A nanobody against a RelE/ParE family toxin

The target is a RelE/ParE family toxin from a type II toxin-antitoxin system of Alphaproteobacteria. Its site combines a strand near the N-terminus with a helical surface of mixed hydrophobic and charged residues.

Target sequence: MPLEILRSPAAEADLFDIWAFIAEDSVSAADRHLRRLMEVLHTLAAAPAMGRERGELAPGLRSFPVGNYALYYRIEGNSLILVRALNAARQAEPDLFID

Starting nanobody: QVQLQESGGGLVQAGGSLRLSCAASGSILFLYTTGWYRQAPGKEREFVAGIDFFGTTYYADSVKGRFTISRDNAKNTVYLQMNSLKPEDTAVYYCAVTSRVGFSVSPFALSSMDYWGQGTQVTVSS

Co-folded model of the target and the binder:
């Protein structure tokens, strides 16, 4: 049974920032990238243990790479909470996951 | 963080058509499920039509076959094409969005909506 997907305000801003960056060059490419990210998020909702545990960054946090980006999420009850969506090359630090 | 502005309302005779627009700023509508709702004087706000992240459309029974919801991602706008309008369609029409993606609960419940527009009046005369 897939989890319900929720997004933190920070994750919503991240997704918009990713879209906006790509859309300066191509709106259709930006839409495709966001669709891909959301499709992976749906896959994680059905199999949340697929992501790597990242307890060193925040309790219960997991990550999953998607191309140049990584999705950071946690599980709360029957919900998958997307916490952040960040450039995969960026070094993750605990202060990025407060909230 | 998402701001929604409806437009396209007005006065129209029964049998006529109107197209409502819901333009967003502060984010992109593609990331959200968008619904159109309406509220007539003295009645509760009710669901009219919705479009989810995947582009799947949903309609209240009272408007099926007459109304069409669509989304233009390039213009960051969701539309409600209303044809064959009837006096009972008279209401203030609102758009609203939710980031919720649920498999066990309808995303169009009023309590699910995160951001609401200001509303646009549609009046259908006999």

Numbering is sequential along each chain and follows no antibody scheme. All structures and outcomes are computed predictions, with no experiment to confirm them. Every mutation is in the binder, and each variant is built on and compared with the running best, initially the starting nanobody.

1. Y32R/V101L replaces a CDR1 tyrosine hydrogen-bonded to target E12 and a CDR3 valine whose backbone pairs with target I5. The result is a large predicted loss. The variant cannot be placed reliably on the target, so contacts cannot show which mutation is responsible.

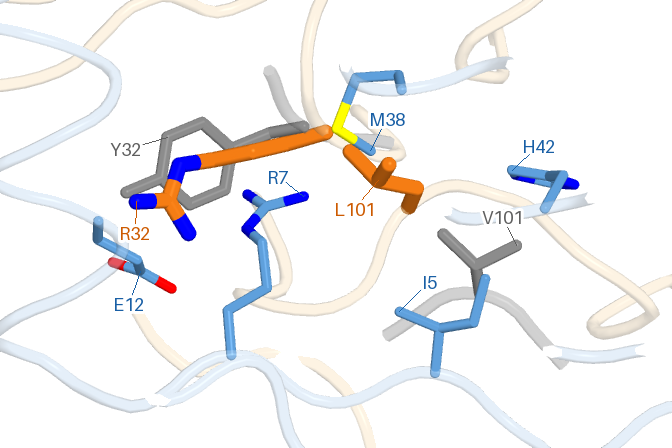
V101L and Y32R are laid onto the earlier pose, with old side chains gray, new ones orange and target I5, R7, E12, M38 and H42 blue. Only one of the repeated predictions is pictured each time, with dashes for its possible hydrogen bonds; some don't hold up in repeat predictions, and the text doesn't count them.

2. V101W/G102F changes the same valine and a glycine that grazes target E4. The pair is computed to be favorable and becomes the running best. W101 keeps the backbone pairing and reaches target H42, while F102 lies against target E4. The larger rings probably cover more surface without disturbing the strand, though their contributions cannot be separated.

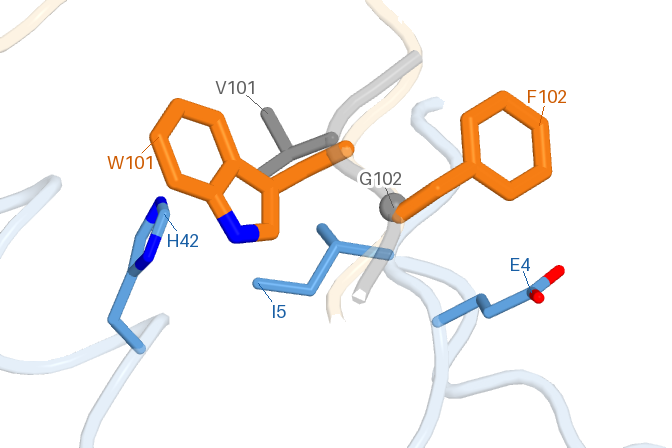
V101W and G102F are shown with target E4, I5 and H42.

3. I28F/F53P/F54M/S111G alters an isoleucine on target F16 and W19, CDR2 phenylalanines spanning target R35, M38, E39 and H42, and a serine without steady contact. A large predicted gain makes this the running best. F28 extends to target L34, P53 and M54 both meet target M38, and binder framework residue N73 settles against target W19 and D31. G111 stays out of contact. A closer fit along the helices may outweigh the loss of hydrogen bonds to target E12.

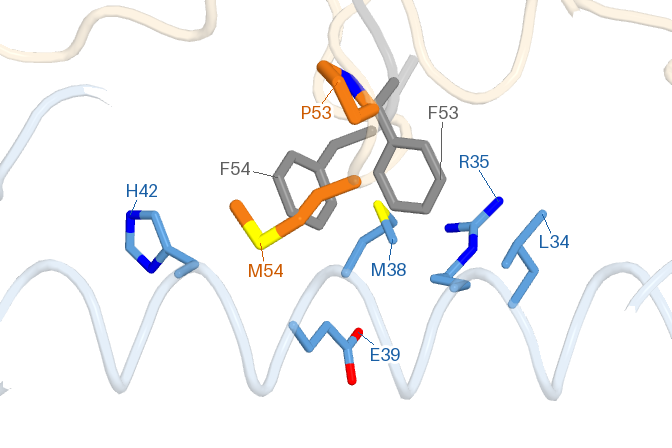
F54M and F53P are shown with target L34, R35, M38, E39 and H42.

4. S99V/R100Y/S104T changes a serine whose backbone bonds to target R7, an arginine that rests on target L6 and forms a salt bridge with E4, and a serine brushing target M1. It is expected to hurt considerably. V99 retains the backbone bond, Y100 touches only L6, and T104 has no lasting contact. Removal of the charge pair is a plausible cause.

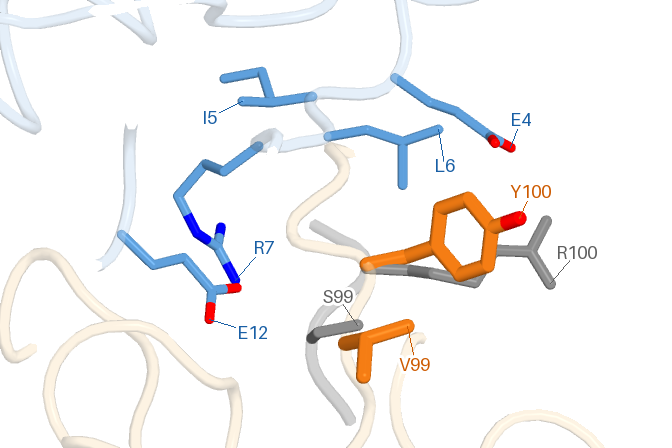
R100Y and S99V appear beside target E4, L6 and R7.

5. F103S/P107I/S112N replaces a phenylalanine lying on target P2, L3, I5 and H42, along with two residues outside the interface. This is expected to help, and the variant becomes the running best. S103 forms a hydrogen bond with target H42, while I107 and N112 remain unengaged. A small polar partner may suit the histidine, although the other mutations could act through loop shape.

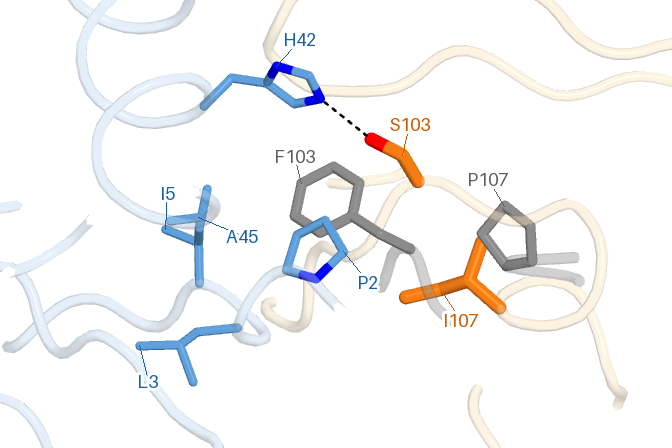
F103S and P107I are shown with target P2, L3, I5 and H42.

6. L31Q/Y32R/M54K changes a leucine against target E12 and L15, a tyrosine skimming target R7 and E12, and a methionine across target M38, E39 and H42. The combination is computed to be strongly unfavorable. No dependable binding geometry emerges, perhaps because polar and charged groups are costly to bury where nonpolar side chains sat.

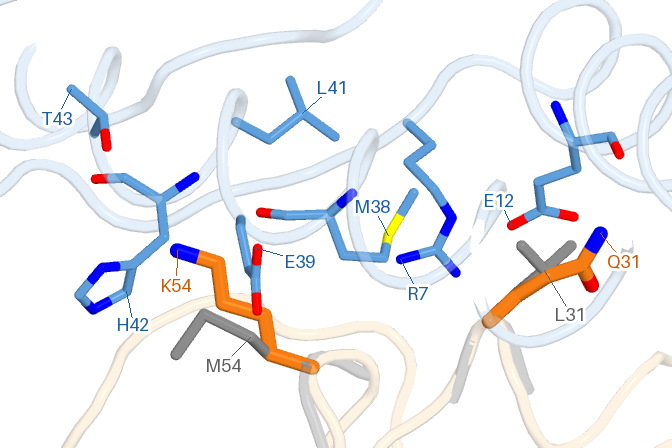
L31Q and M54K are laid onto the earlier pose near target R7, E12, M38, E39 and H42.

7. F28L/F30Y/L31H/S99T alters the CDR1 residues covering target E12, L15, F16, W19, L34 and M38, plus the serine bonded to target R7. A large loss is predicted, and the binder's placement becomes uncertain. Shrinking one side chain of this hydrophobic cluster while making its neighbors more polar may spoil the fit.

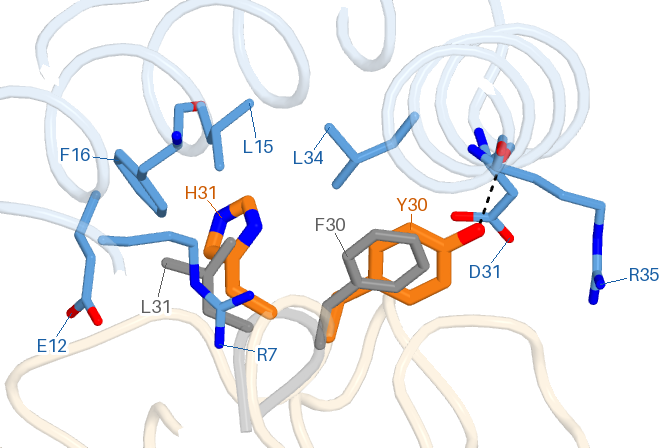
L31H and F30Y appear with target R7, E12, L15, L34 and R35.

8. F30W/P53S/W101Y changes residues that all touch target M38, with F30 also on target L34 and W101 on target I5 and H42. The predicted loss is large. W30 keeps its partners and S53 bonds to H42, but Y101 holds only H42, and the backbone bonds from binder positions 99 and 101 disappear. CDR3 appears to slip from the target strand.

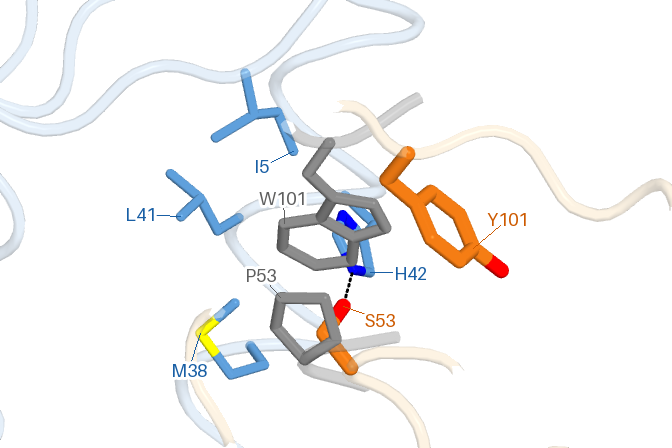
W101Y and P53S are shown with target I5, M38, L41 and H42.

9. F28G/L31F/P53W replaces the ring on target F16, W19 and L34, the leucine whose backbone bonds to target R7, and the proline on target M38. It is expected to hurt badly. G28 makes no steady contact, and F31 touches target L15 but gives up the backbone bond. W53 reaches target I5 and H42 as well as M38, which apparently cannot offset the loosened CDR1.

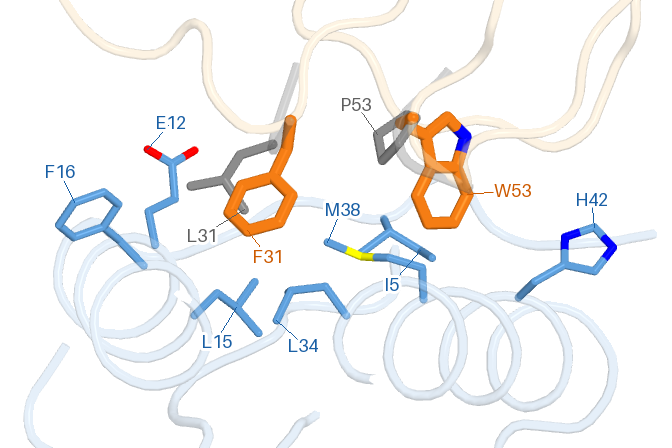
L31F and P53W appear among target I5, L15, L34, M38 and H42.

10. S27A/F30K/L31I/P53E changes a serine grazing target E12, the phenylalanine on target L34 and M38, the leucine on target E12 and L15, and the proline on M38. The variant is computed to be highly unfavorable. A27 is out of contact, I31 preserves the leucine's partners, and E53 gains a salt bridge to target R7. However, binder positions 30, 53 and 101 all leave M38, suggesting that a new charge pair is a poor exchange for nonpolar cover.

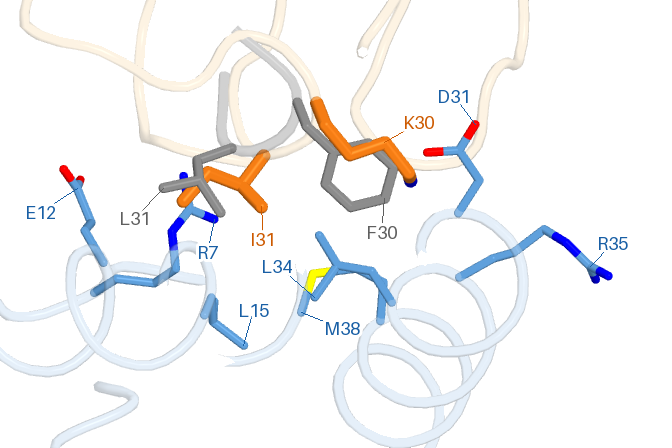
L31I and F30K are shown with target R7, E12, L15, L34 and M38.

11. L31I/S99N/W101L/S103D alters the leucine and serine whose backbones bond to target R7, the tryptophan on target I5, M38 and H42, and the serine bonded to H42. A large predicted loss follows. The bonds to R7 survive, but L101 loses both M38 and the backbone pairing with I5, and D103 touches H42 without a hydrogen bond. Poorer anchoring of CDR3 is a likely explanation.

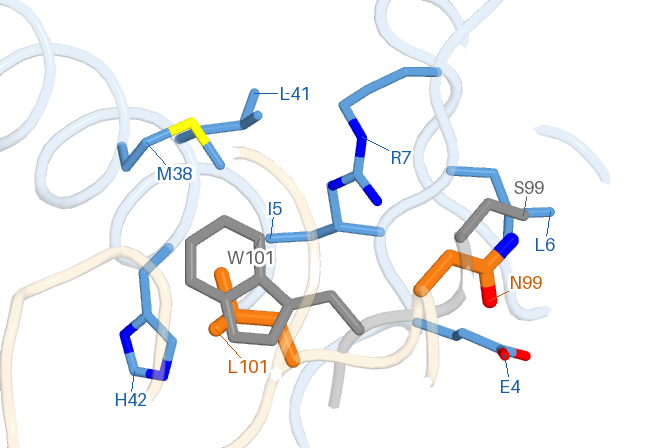
W101L and S99N appear with target I5, L6, R7, M38 and H42.

12. F28I/S99E/F102S changes the ring on target F16, W19 and L34, the serine bonded to target R7, and the ring on target E4. Together they are expected to hurt substantially. I28 falls short of L34, and S102 only brushes E4. E99 still bonds to R7 but brings its negative charge near target E12, so repulsion may compound the reduced packing.

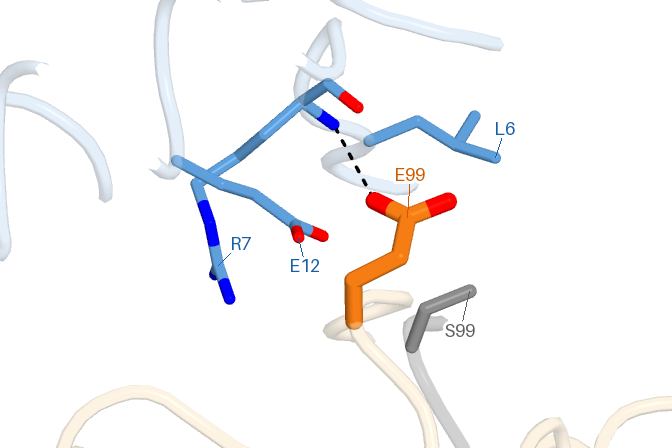
S99E is shown with target L6, R7 and E12.

13. F30Y/W101F exchanges the aromatic residue on target L34 and M38 and the one on target I5, M38 and H42. The outcome is a large predicted loss. F101 retains the tryptophan's partners, while Y30 leaves M38 and forms hydrogen bonds to the target backbone at D31 and R35. The contacts do not readily explain so large an effect, though burying a hydroxyl or presenting a smaller ring could contribute.

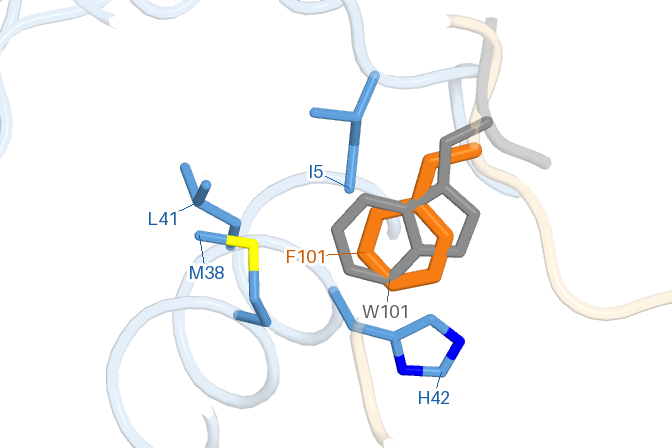
W101F appears beside target I5, M38, L41 and H42.

14. P53L/W101K/F102Y replaces the proline and tryptophan that share target M38, and the phenylalanine on target E4. The set is computed to be very unfavorable. With no trustworthy model of the complex, the cause is uncertain, but lysine would bring a charge toward the nonpolar target residues I5 and M38.

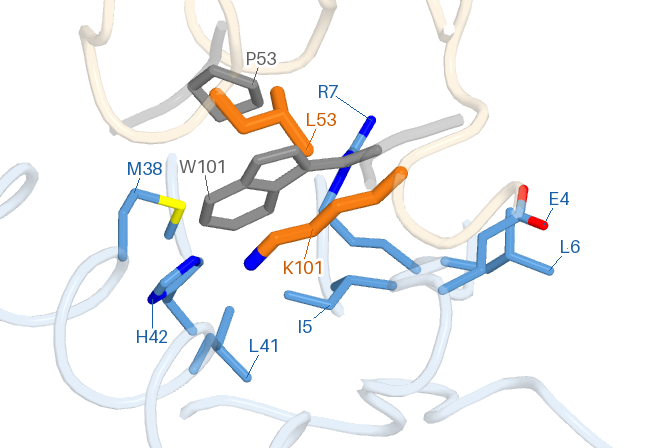
W101K and P53L are laid onto the earlier pose near target I5, M38, L41 and H42.

15. F28I/R100K/W101I/F102G alters the ring on target F16, W19 and L34 and the CDR3 stretch contacting target E4, I5, L6, M38 and H42. The prediction is a heavy loss. I28 keeps only W19, K100 only L6 and I101 only I5, while G102 scarcely reaches E4. Backbone pairing persists, so the cost probably lies in lost side-chain packing and the salt bridge, which lysine does not preserve here.

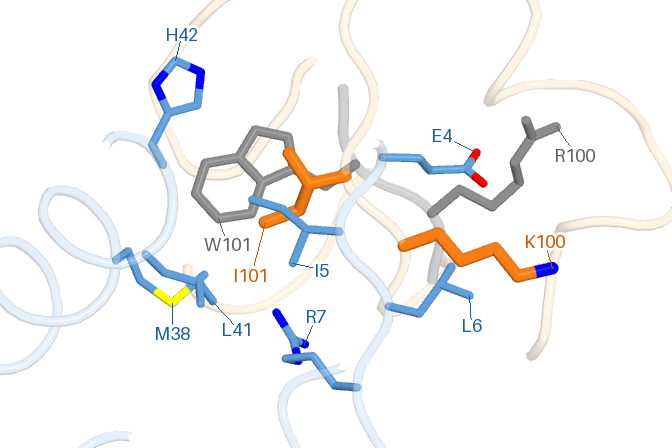
W101I and R100K are shown with target E4, I5, L6, M38 and H42.

16. F28Y/F30S/L31M/S103Y changes the CDR1 cluster over target L15, F16, W19, L34 and M38, and the serine bonded to target H42. It is expected to hurt greatly. Y103 maintains that bond and M31 reaches L34, but Y28 leaves L34 and S30 hardly meets L34 or M38. Binder N73 also parts from target W19 and D31, suggesting a looser fit along the helices.

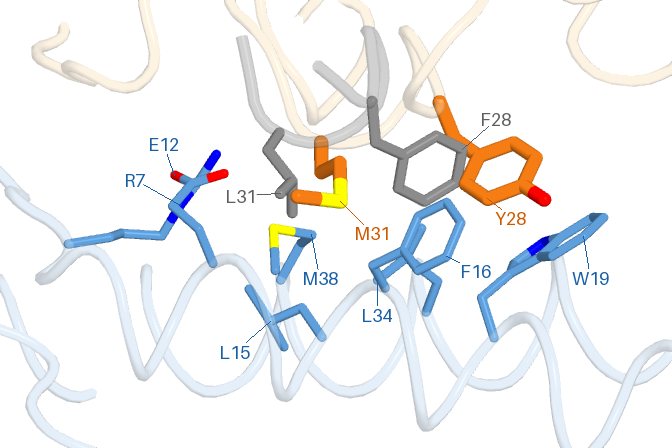
L31M and F28Y appear with target L15, F16, W19 and L34.

17. F28T/F30Y/W101P replaces the phenylalanines that share target L34 and the tryptophan paired with target I5. A large loss is predicted, and no reliable pose is found. Proline lacks a backbone NH and fits poorly in a paired strand, so it may disrupt CDR3 while the other mutations erode the CDR1 cluster.

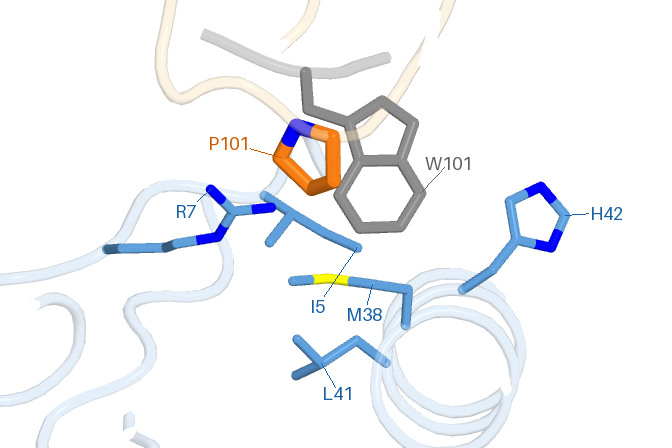
W101P is shown with target I5, R7, M38, L41 and H42.

The best design overall is variant 5, a large predicted gain over the start. It carries I28F/F53P/F54M/W101's parent mutation V101W, together with G102F/F103S/P107I/S111G/S112N, accumulated from variants 2, 3 and 5.

Final sequence: QVQLQESGGGLVQAGGSLRLSCAASGSFLFLYTTGWYRQAPGKEREFVAGIDPMGTTYYADSVKGRFTISRDNAKNTVYLQMNSLKPEDTAVYYCAVTSRWFSSVSIFALGNMDYWGQGTQVTVSS

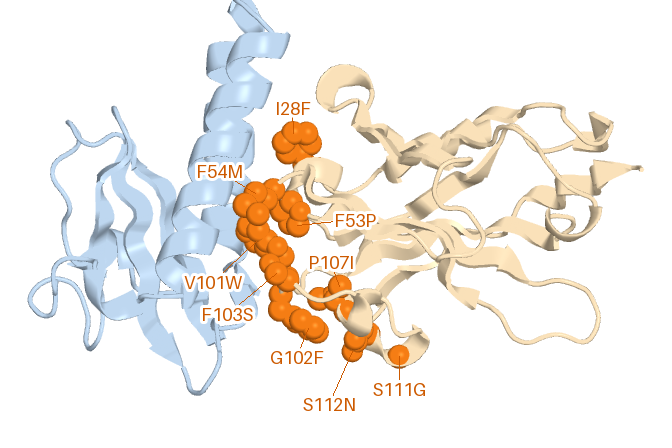
The final complex shows the target in pale blue and the binder in pale orange, with side chains that differ from the start as orange spheres.

Because every variant combines mutations, preferences at single positions remain inferences. On the helices, the predictions favor nonpolar binder side chains: F28 against target F16, W19 and L34, F30 against target L34 and M38, and L31 against target L15. Binder P53 and M54 add cover around M38, and framework residues N73 and A74 rest on target W19.

Along the strand, the predictions favor backbone bonds from binder L31 and S99 to target R7, and from binder W101 to target I5, with the large indole ring reaching target M38 and H42. Binder R100 supplies a positive charge and F102 an aromatic face for target E4, while the small, polar S103 bonds to target H42. The predictions argue against smaller or more polar residues in the CDR1 cluster, charges around target M38, an acid near target E12, and changes that break the strand pairing or the salt bridge to target E4.